Changing a nanobody against a DUF1987 domain-containing protein

The target is a DUF1987 domain-containing protein from Catalimonadaceae, and the sequence used may be one domain of it. The binder is a nanobody of 123 residues, numbered sequentially along the chain rather than by an antibody scheme. Every structure and every statement about binding here was computed by a model; nothing was measured in a laboratory.

Target: MEPLQIAATPTSPEVQMNAQKGHFILRGVSDEEDALGFYFPLIQWMDNYVQHSQDHTTLDIQLKYFNTASAKALFEIVKRMGVLHKSGKNIEVNWFYDAEDPVLKEDIEQFADLTDVPINVTSGAQLS

Starting nanobody: QVQLQESGGGLVQAGGSLRLSCTASGRTDDISFTGWFRQAPGKDREFVAAITRSDGITDNAGSVKGRFTISRDNAKNTVYLQMNSLKPEDTAVYYCAAVASYVSDRGVPTMYWGQGTQVTVSS

Predicted structure:
Amino acid sequence: MEPLQIAATPTSPEVQMNAQKGHFILRGVSDEEDALGFYFPLIQWMDNYVQHSQDHTTLDIQLKYFNTASAKALFEIVKRMGVLHKSGKNIEVNWFYDAEDPVLKEDIEQFADLTDVPINVTSGAQLS
Amino acid sequence: QVQLQESGGGLVQAGGSLRLSCTASGRTDDISFTGWFRQAPGKDREFVAAITRSDGITDNAGSVKGRFTISRDNAKNTVYLQMNSLKPEDTAVYYCAAVASYVSDRGVPTMYWGQGTQVTVSS
């Protein structure tokens, strides 16, 4: 399965999806006007991955900001991690946030409640 | 568990208009958002527009902004793409895709695709 890699822009995140390692990274800012279109290929990639996944899959999210359309798409990406979890595979969802942004922390926690997927919420003084 | 059927494609002169429809059947309440994609010969499939089922948030690719409008009628389980000011470069097979969530059900989150409808814009 071919890896999916997208370079970050000021309004779209860096994406690294590695099927061999079972390791997925979203990093940066997600504020594009066509955010649903940005995430459609990632969701399709995830649907293919879950059919032949690794025994352990990690999703690392380090987003400084995400708009409403991005949130809906991120919800579906986290739900796909949930497919692996319910099938008995080991998953890890790590969401890194800026410790100086408590509103972001609350948004992530609501996200975990709504998806019913365990999310490790990690704070840092400076995310790099 | 969701089937999608596109319609409304055809041959049209440059500057003309077409309206595409994507009608969903099956467990349509589980759809989170629906999008249109297109694929011209020898090119990769590209995003055109999307709309969320619940609150009608829309996204449009830059190449079609101001010309294409996506809309929905949830009572008919149908998503529309109104295509105005058509150009020869809009010639492609147009595909509908729906992202199913199954938040409160035994269903498995997945993406569904239609079979596509041909749009040809002649000069």

In its modelled pose, the starting nanobody sat mainly on helical parts of the target. The centre of the site was greasy: the binder's Phe33, Phe37, Phe47, Val99 and Met111 all packed against the target's Phe40, with Leu36 and Ile43 close by. Charged and polar contacts lay around it. The binder's Asp55 formed a salt bridge with the target's Lys72, and its Lys65 formed one with Glu33. Ser32 and Ser101 hydrogen-bonded to Glu76, while the side chain of Asp59 bonded to the backbone of Ala35 and Leu36. In CDR3, the third and longest binding loop, Pro109 packed on Arg80 and Val83, and the backbone of Ala100 hydrogen-bonded to Arg80. This design was the first current lead.

Trial 1. Two changes were made together: aspartate in place of Gly35 in CDR1, and isoleucine in place of Ser101 in CDR3. Gly35 had only grazed the target's Phe40, while Ser101 had hydrogen-bonded to Glu76. The double variant was much less likely to bind, by the model, so the lead stayed as it was. The model could not settle on a reliable placement, so there are no new contacts to read. Isoleucine cannot replace serine's side-chain hydrogen bond, which may have contributed, but the two changes cannot be separated.

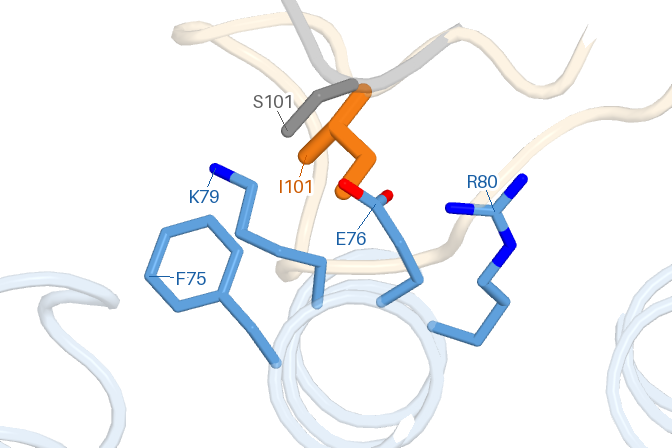
Isoleucine in place of Ser101 (new side chain orange, old one gray), laid onto the earlier pose near the target's Phe75, Glu76, Lys79 and Arg80 (blue). Throughout, dashed lines are the polar contacts of just the one model drawn; only those that persist from model to model count as bonds in the text.

Trial 2. Asparagine in place of Ser32 in CDR1 was paired with phenylalanine in place of Pro109 in CDR3. Ser32 had hydrogen-bonded to and packed on the target's Glu76; Pro109 had packed on Arg80 and Val83. Predicted binding was much weaker, and the pair was dropped. Asn32 kept both of the serine's contacts with Glu76, whereas Phe109 held no steady contact with the target. The loss of the proline's packing is therefore the more likely cause, though the pair does not prove it.

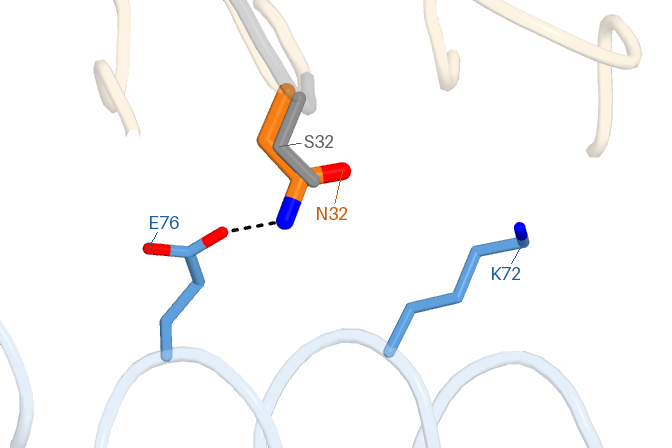
Asparagine in place of Ser32, with the target's Lys72 and Glu76.

Trial 3. Glycine took the place of Thr110, a CDR3 residue whose side chain had only brushed the target's Asp47 and Arg80. Predicted affinity increased, and glycine was carried forward in a new current lead. The backbone of Gly110 now hydrogen-bonded to Arg80. Glycine is smaller and more flexible than threonine, which may have let this stretch of the loop settle more easily against the target.

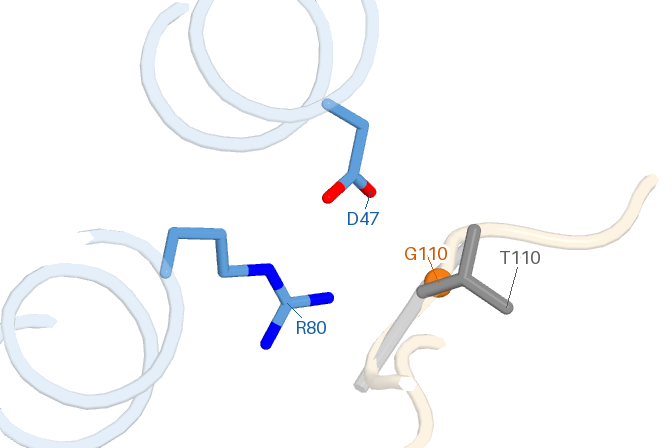
Glycine in place of Thr110, with the target's Asp47 and Arg80.

Trial 4. Leucine was placed at Ala97, at the start of CDR3, where the alanine had made only slight contact with the target's Phe40. The variant was less likely to bind, by the model, and the lead did not change. Leu97 did pack against Phe40, so the added greasy contact brought no predicted benefit. The larger side chain may have crowded its surroundings, although the contacts do not show this directly.

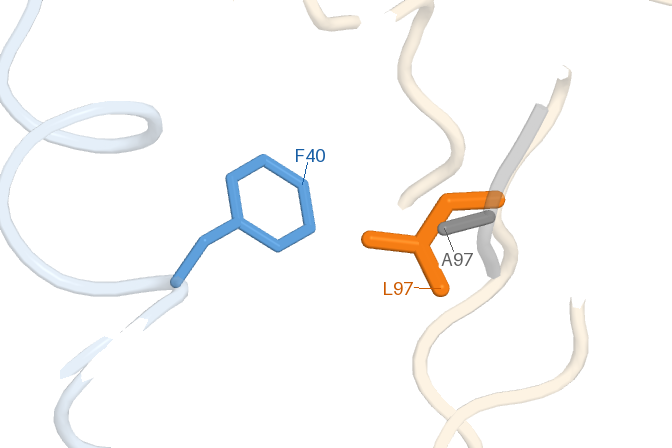
Leucine in place of Ala97, with the target's Phe40.

Trial 5. Tyrosine in place of Ser32 tested a large aromatic side chain where the small serine had both hydrogen-bonded to and packed on the target's Glu76. Predicted affinity decreased sharply, and serine was kept. Tyr32 still packed on Glu76 but lost the hydrogen bond. Elsewhere, Ser101 gained a hydrogen bond to the target's Lys79, while Phe47 lost its packing on Phe40. The likeliest reading is that the bulky ring was a poor substitute for a compact polar group here.

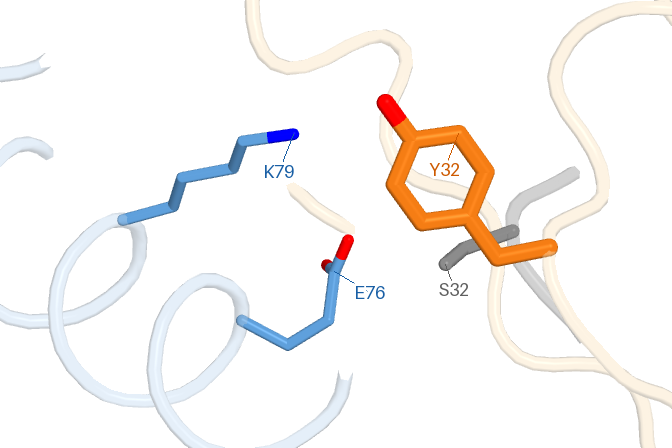
Tyrosine in place of Ser32, with the target's Glu76 and Lys79.

Trial 6. Asparagine in place of Ser32 came back, this time with glutamine in place of Pro109. In the current lead, Ser32 bonded to and packed on the target's Glu76, and Pro109 packed on Arg80 and Val83. Predicted binding was essentially unchanged, so the lead was retained. Asn32 kept its contacts with Glu76 and added a side-chain hydrogen bond to the backbone of Lys72, while Gln109 made no steady contact. The gain at one position may have offset the loss at the other.

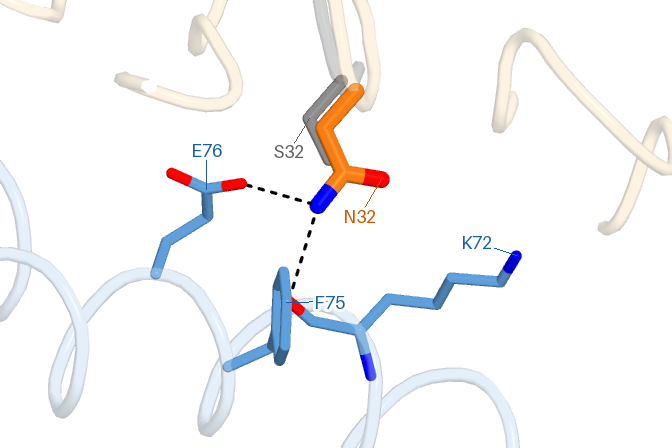
Asparagine in place of Ser32, with the target's Lys72, Phe75 and Glu76.

Trial 7. Leucine in place of Ile51 in CDR2 was combined with valine in place of Gly110. Ile51 had lightly touched the target's Leu36, and the backbone of Gly110 had hydrogen-bonded to Arg80. By the model, this pair was far less likely to bind, and neither change was kept. No dependable pose emerged, so the new contacts are unknown. Valine is bulkier and stiffer than glycine, which may have disturbed the loop, but a contribution from Leu51 cannot be excluded.

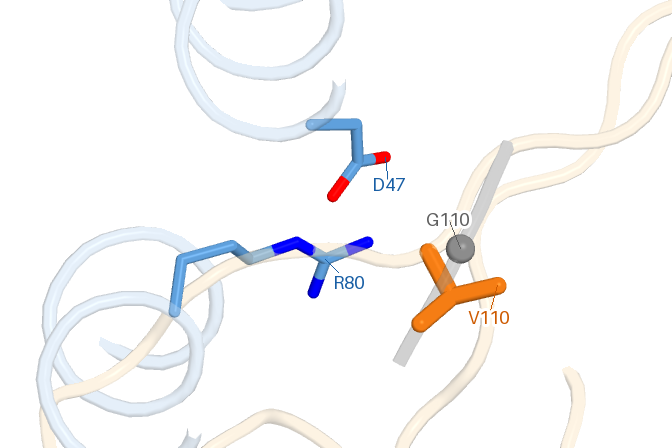
Valine in place of Gly110, laid onto the earlier pose near the target's Asp47 and Arg80.

Trial 8. Glycine replaced Tyr102, a CDR3 residue that had come only marginally near the target's Lys79. The model predicted stronger binding, and this glycine joined the current lead. Gly102 was no more engaged with Lys79 than the tyrosine had been, so direct contacts do not explain the gain. One possibility is that removing a large side chain that did little at the interface eased the loop's shape.

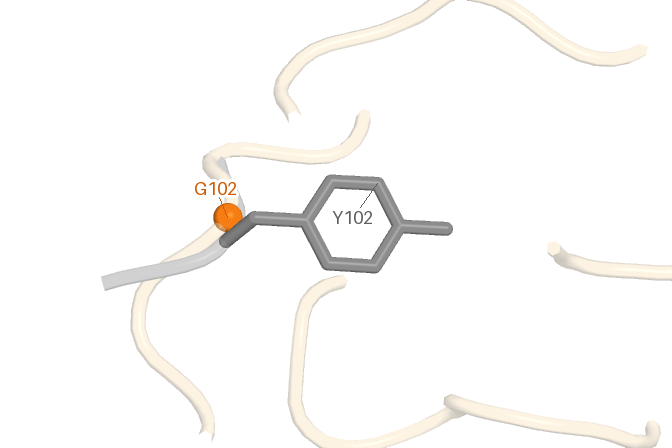
Glycine in place of Tyr102, with no target residue close enough to be drawn.

Trial 9. Serine in place of Ala100 accompanied threonine in place of Met111, both in CDR3. The backbone of Ala100 had hydrogen-bonded to the target's Arg80; Met111 had packed on Phe40, Ile43 and Gln44, with a backbone hydrogen bond to Asp47. The pair was more likely to bind, by the model, and both changes were carried into a new current lead. Ser100 kept the bond to Arg80. Thr111 kept all of the methionine's contacts and added a side-chain hydrogen bond to Asp47. Nearby, Ala97 and Trp113 now packed on Phe40, and Trp113 hydrogen-bonded to Gln44, while Phe33 and Phe47 gave up their contacts with Phe40. Threonine's polar group suits Asp47, a plausible source of the gain, but the share owed to Ser100 is unknown.

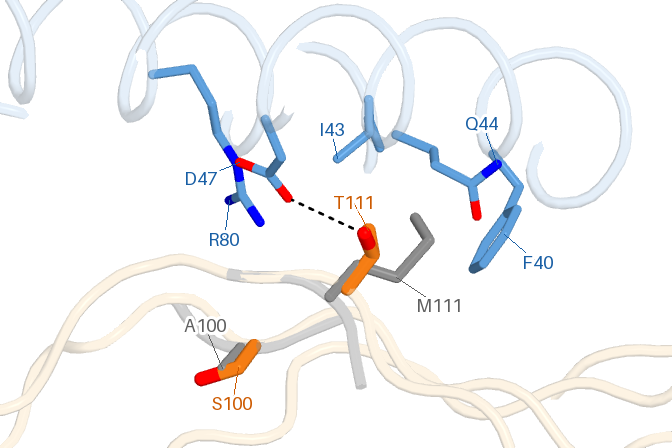
Threonine in place of Met111 and serine in place of Ala100, with the target's Phe40, Ile43, Gln44, Asp47 and Arg80.

Trial 10. Aspartate in place of Ser54 in CDR2 was joined by histidine in place of Gly110. Ser54 had scarcely met the target's Lys72, while Gly110 had its backbone bond to Arg80. Predicted affinity held about level, and the lead stood. Asp54 found no steady partner, despite the positive charge of Lys72 nearby. His110 kept the backbone bond and packed on Asp47, but Thr111 lost its packing on Phe40 and Ile43. Phe33 regained Phe40, Thr52 packed on Lys72 and Pro109 on Lys79, while Phe47 left Asp34. These mixed gains and losses fit a result with little net change.

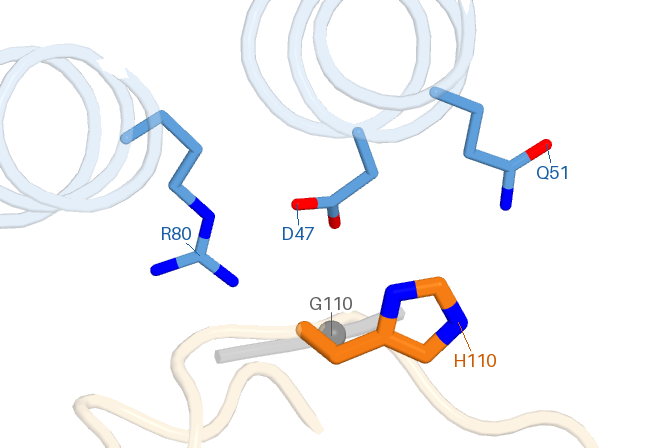
Histidine in place of Gly110, with the target's Asp47, Gln51 and Arg80.

Trial 11. Isoleucine stood in for Val103, a CDR3 residue at the margin of the interface that had just grazed the target's Lys79. The model saw no real difference in binding, and valine remained. Ile103 touched Lys79 just as lightly. The two side chains are similarly greasy and differ little in size, so a small effect at a marginal position is unsurprising.

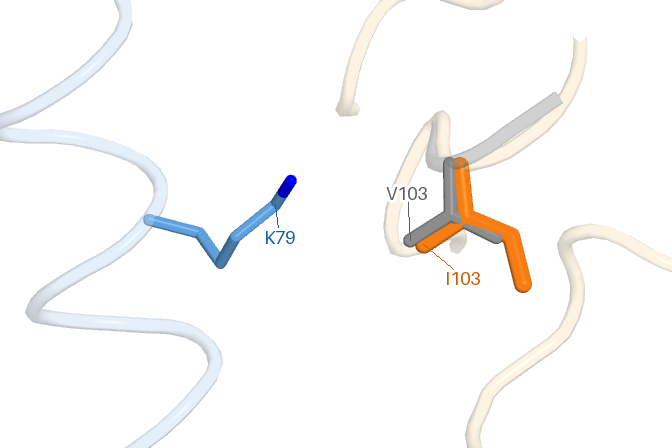
Isoleucine in place of Val103, with the target's Lys79.

Trial 12. Aspartate was put in place of Ala50 in CDR2, where the alanine had packed on the target's Leu36. Predicted binding became much weaker, and the change was discarded. Asp50 still lay against Leu36, but Ile57 lost its packing on Thr68 and Asp59 lost its packing on Leu36; Pro109 gained a contact with Lys79. A negative charge pressed against a greasy leucine is unfavourable, and that probably contributed.

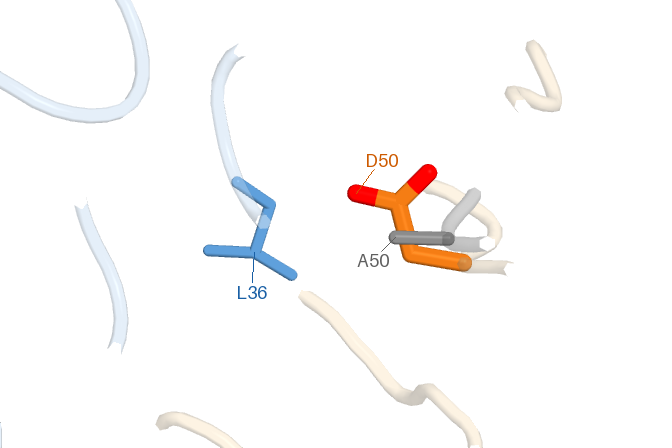
Aspartate in place of Ala50, with the target's Leu36.

Trial 13. Tryptophan was introduced at Thr52 in CDR2, which in the current lead packed on the target's Leu36. The variant was much less likely to bind, by the model, so threonine stayed. Trp52 packed on both Leu36 and Lys72, Phe33 gained Phe40, and Ser101 gained a hydrogen bond to Lys79. Against that, Ser32 no longer packed on Glu76, Ile57 lost Thr68, and Trp113 lost its hydrogen bond to Gln44. The large side chain may have displaced its neighbours, at a cost greater than its own added contact.

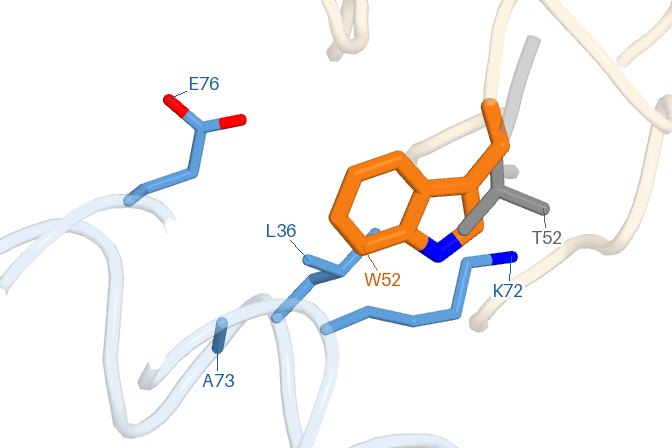
Tryptophan in place of Thr52, with the target's Leu36, Lys72, Ala73 and Glu76.

Trial 14. Leucine in place of Ile57 in CDR2 went together with histidine in place of Val99 in CDR3. Ile57 had packed on the target's Thr68, and Val99 on Phe40, Ile43 and Glu76. Predicted affinity fell heavily, and both original residues were retained. Leu57 moved its packing to Ala69. His99 packed on Phe40, Ile43 and Gln44, and its side chain hydrogen-bonded to the backbone of Phe40, but contact with Glu76 was gone. Phe33 gained Phe40 and Thr52 gained Lys72, while Thr111 lost Ile43 and Trp113 lost Phe40. Histidine is more polar than valine and may fit this greasy patch less well, though Leu57 may share the blame.

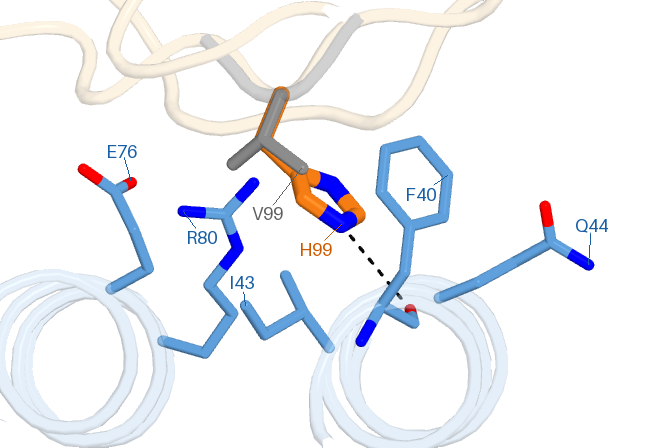
Histidine in place of Val99, with the target's Phe40, Ile43, Gln44, Glu76 and Arg80.

Trial 15. Asparagine in place of Gly110 was coupled with tyrosine in place of Thr111. Gly110 had its backbone bond to the target's Arg80; Thr111 packed on Phe40, Ile43 and Gln44 and hydrogen-bonded to Asp47 through both backbone and side chain. The model judged binding far less likely, and the lead was left unchanged. Asn110 preserved the bond to Arg80. Tyr111 packed only on Phe40 and Gln44, losing both bonds to Asp47, and Trp113 no longer packed on Phe40 or Gln44, although Phe33 gained Phe40. The lost contacts point towards the bulky tyrosine, but the pairing leaves some doubt.

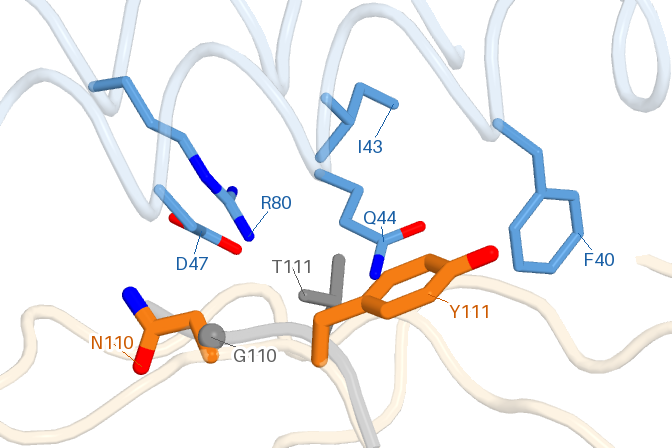
Tyrosine in place of Thr111 and asparagine in place of Gly110, with the target's Phe40, Ile43, Gln44, Asp47 and Arg80.

The best design overall was the lead set in trial 9, which carries Ser100, Gly102, Gly110 and Thr111. It was much more likely to bind than the starting nanobody, by the model, and its interface was modelled with confidence.

Final nanobody: QVQLQESGGGLVQAGGSLRLSCTASGRTDDISFTGWFRQAPGKDREFVAAITRSDGITDNAGSVKGRFTISRDNAKNTVYLQMNSLKPEDTAVYYCAAVSSGVSDRGVPGTYWGQGTQVTVSS

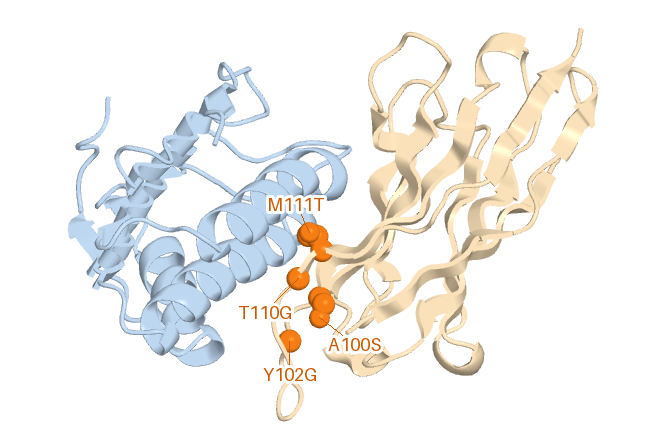
The whole final complex, with the target pale blue, the binder pale orange and the side chains that differ from the start shown as orange spheres.

The predictions favor a binder that covers the target's Leu36, Phe40 and Ile43 with well-fitted greasy side chains and meets the polar rim with small, suitable partners. Phe33, Phe37, Phe47 and Val99 serve the greasy centre, and Trp113 joins them in the final design. More bulk or charge there is not automatically better: leucine at 97 and aspartate at 50 each weakened predicted binding on their own, and histidine at 99 did so alongside another change.

At position 32, facing Glu76, a small polar residue is favored. Serine works, asparagine was tolerated in one pairing, and tyrosine was strongly disfavored. Position 52 favors threonine over tryptophan. At 111, threonine fits both the greasy patch and Asp47, while tyrosine fared badly in a pair. Glycine is favored at 102 and 110; histidine at 110 was tolerated in a pair, whereas valine and asparagine appeared only in pairs that did poorly. Proline at 109 makes useful-looking contacts, but its importance is unsettled, since glutamine was tolerated and phenylalanine was not, each beside a second change.

Asp55 facing Lys72, Lys65 facing Glu33, and Asp59 bonding to the backbone of Ala35 and Leu36 were never altered. Their charges and polarity suit their partners, so keeping them is sensible, but these trials do not show how much each one matters. The broader caution is that a new contact alone is a poor guide: several variants gained one and were still predicted to bind less well, often while neighbouring contacts were lost.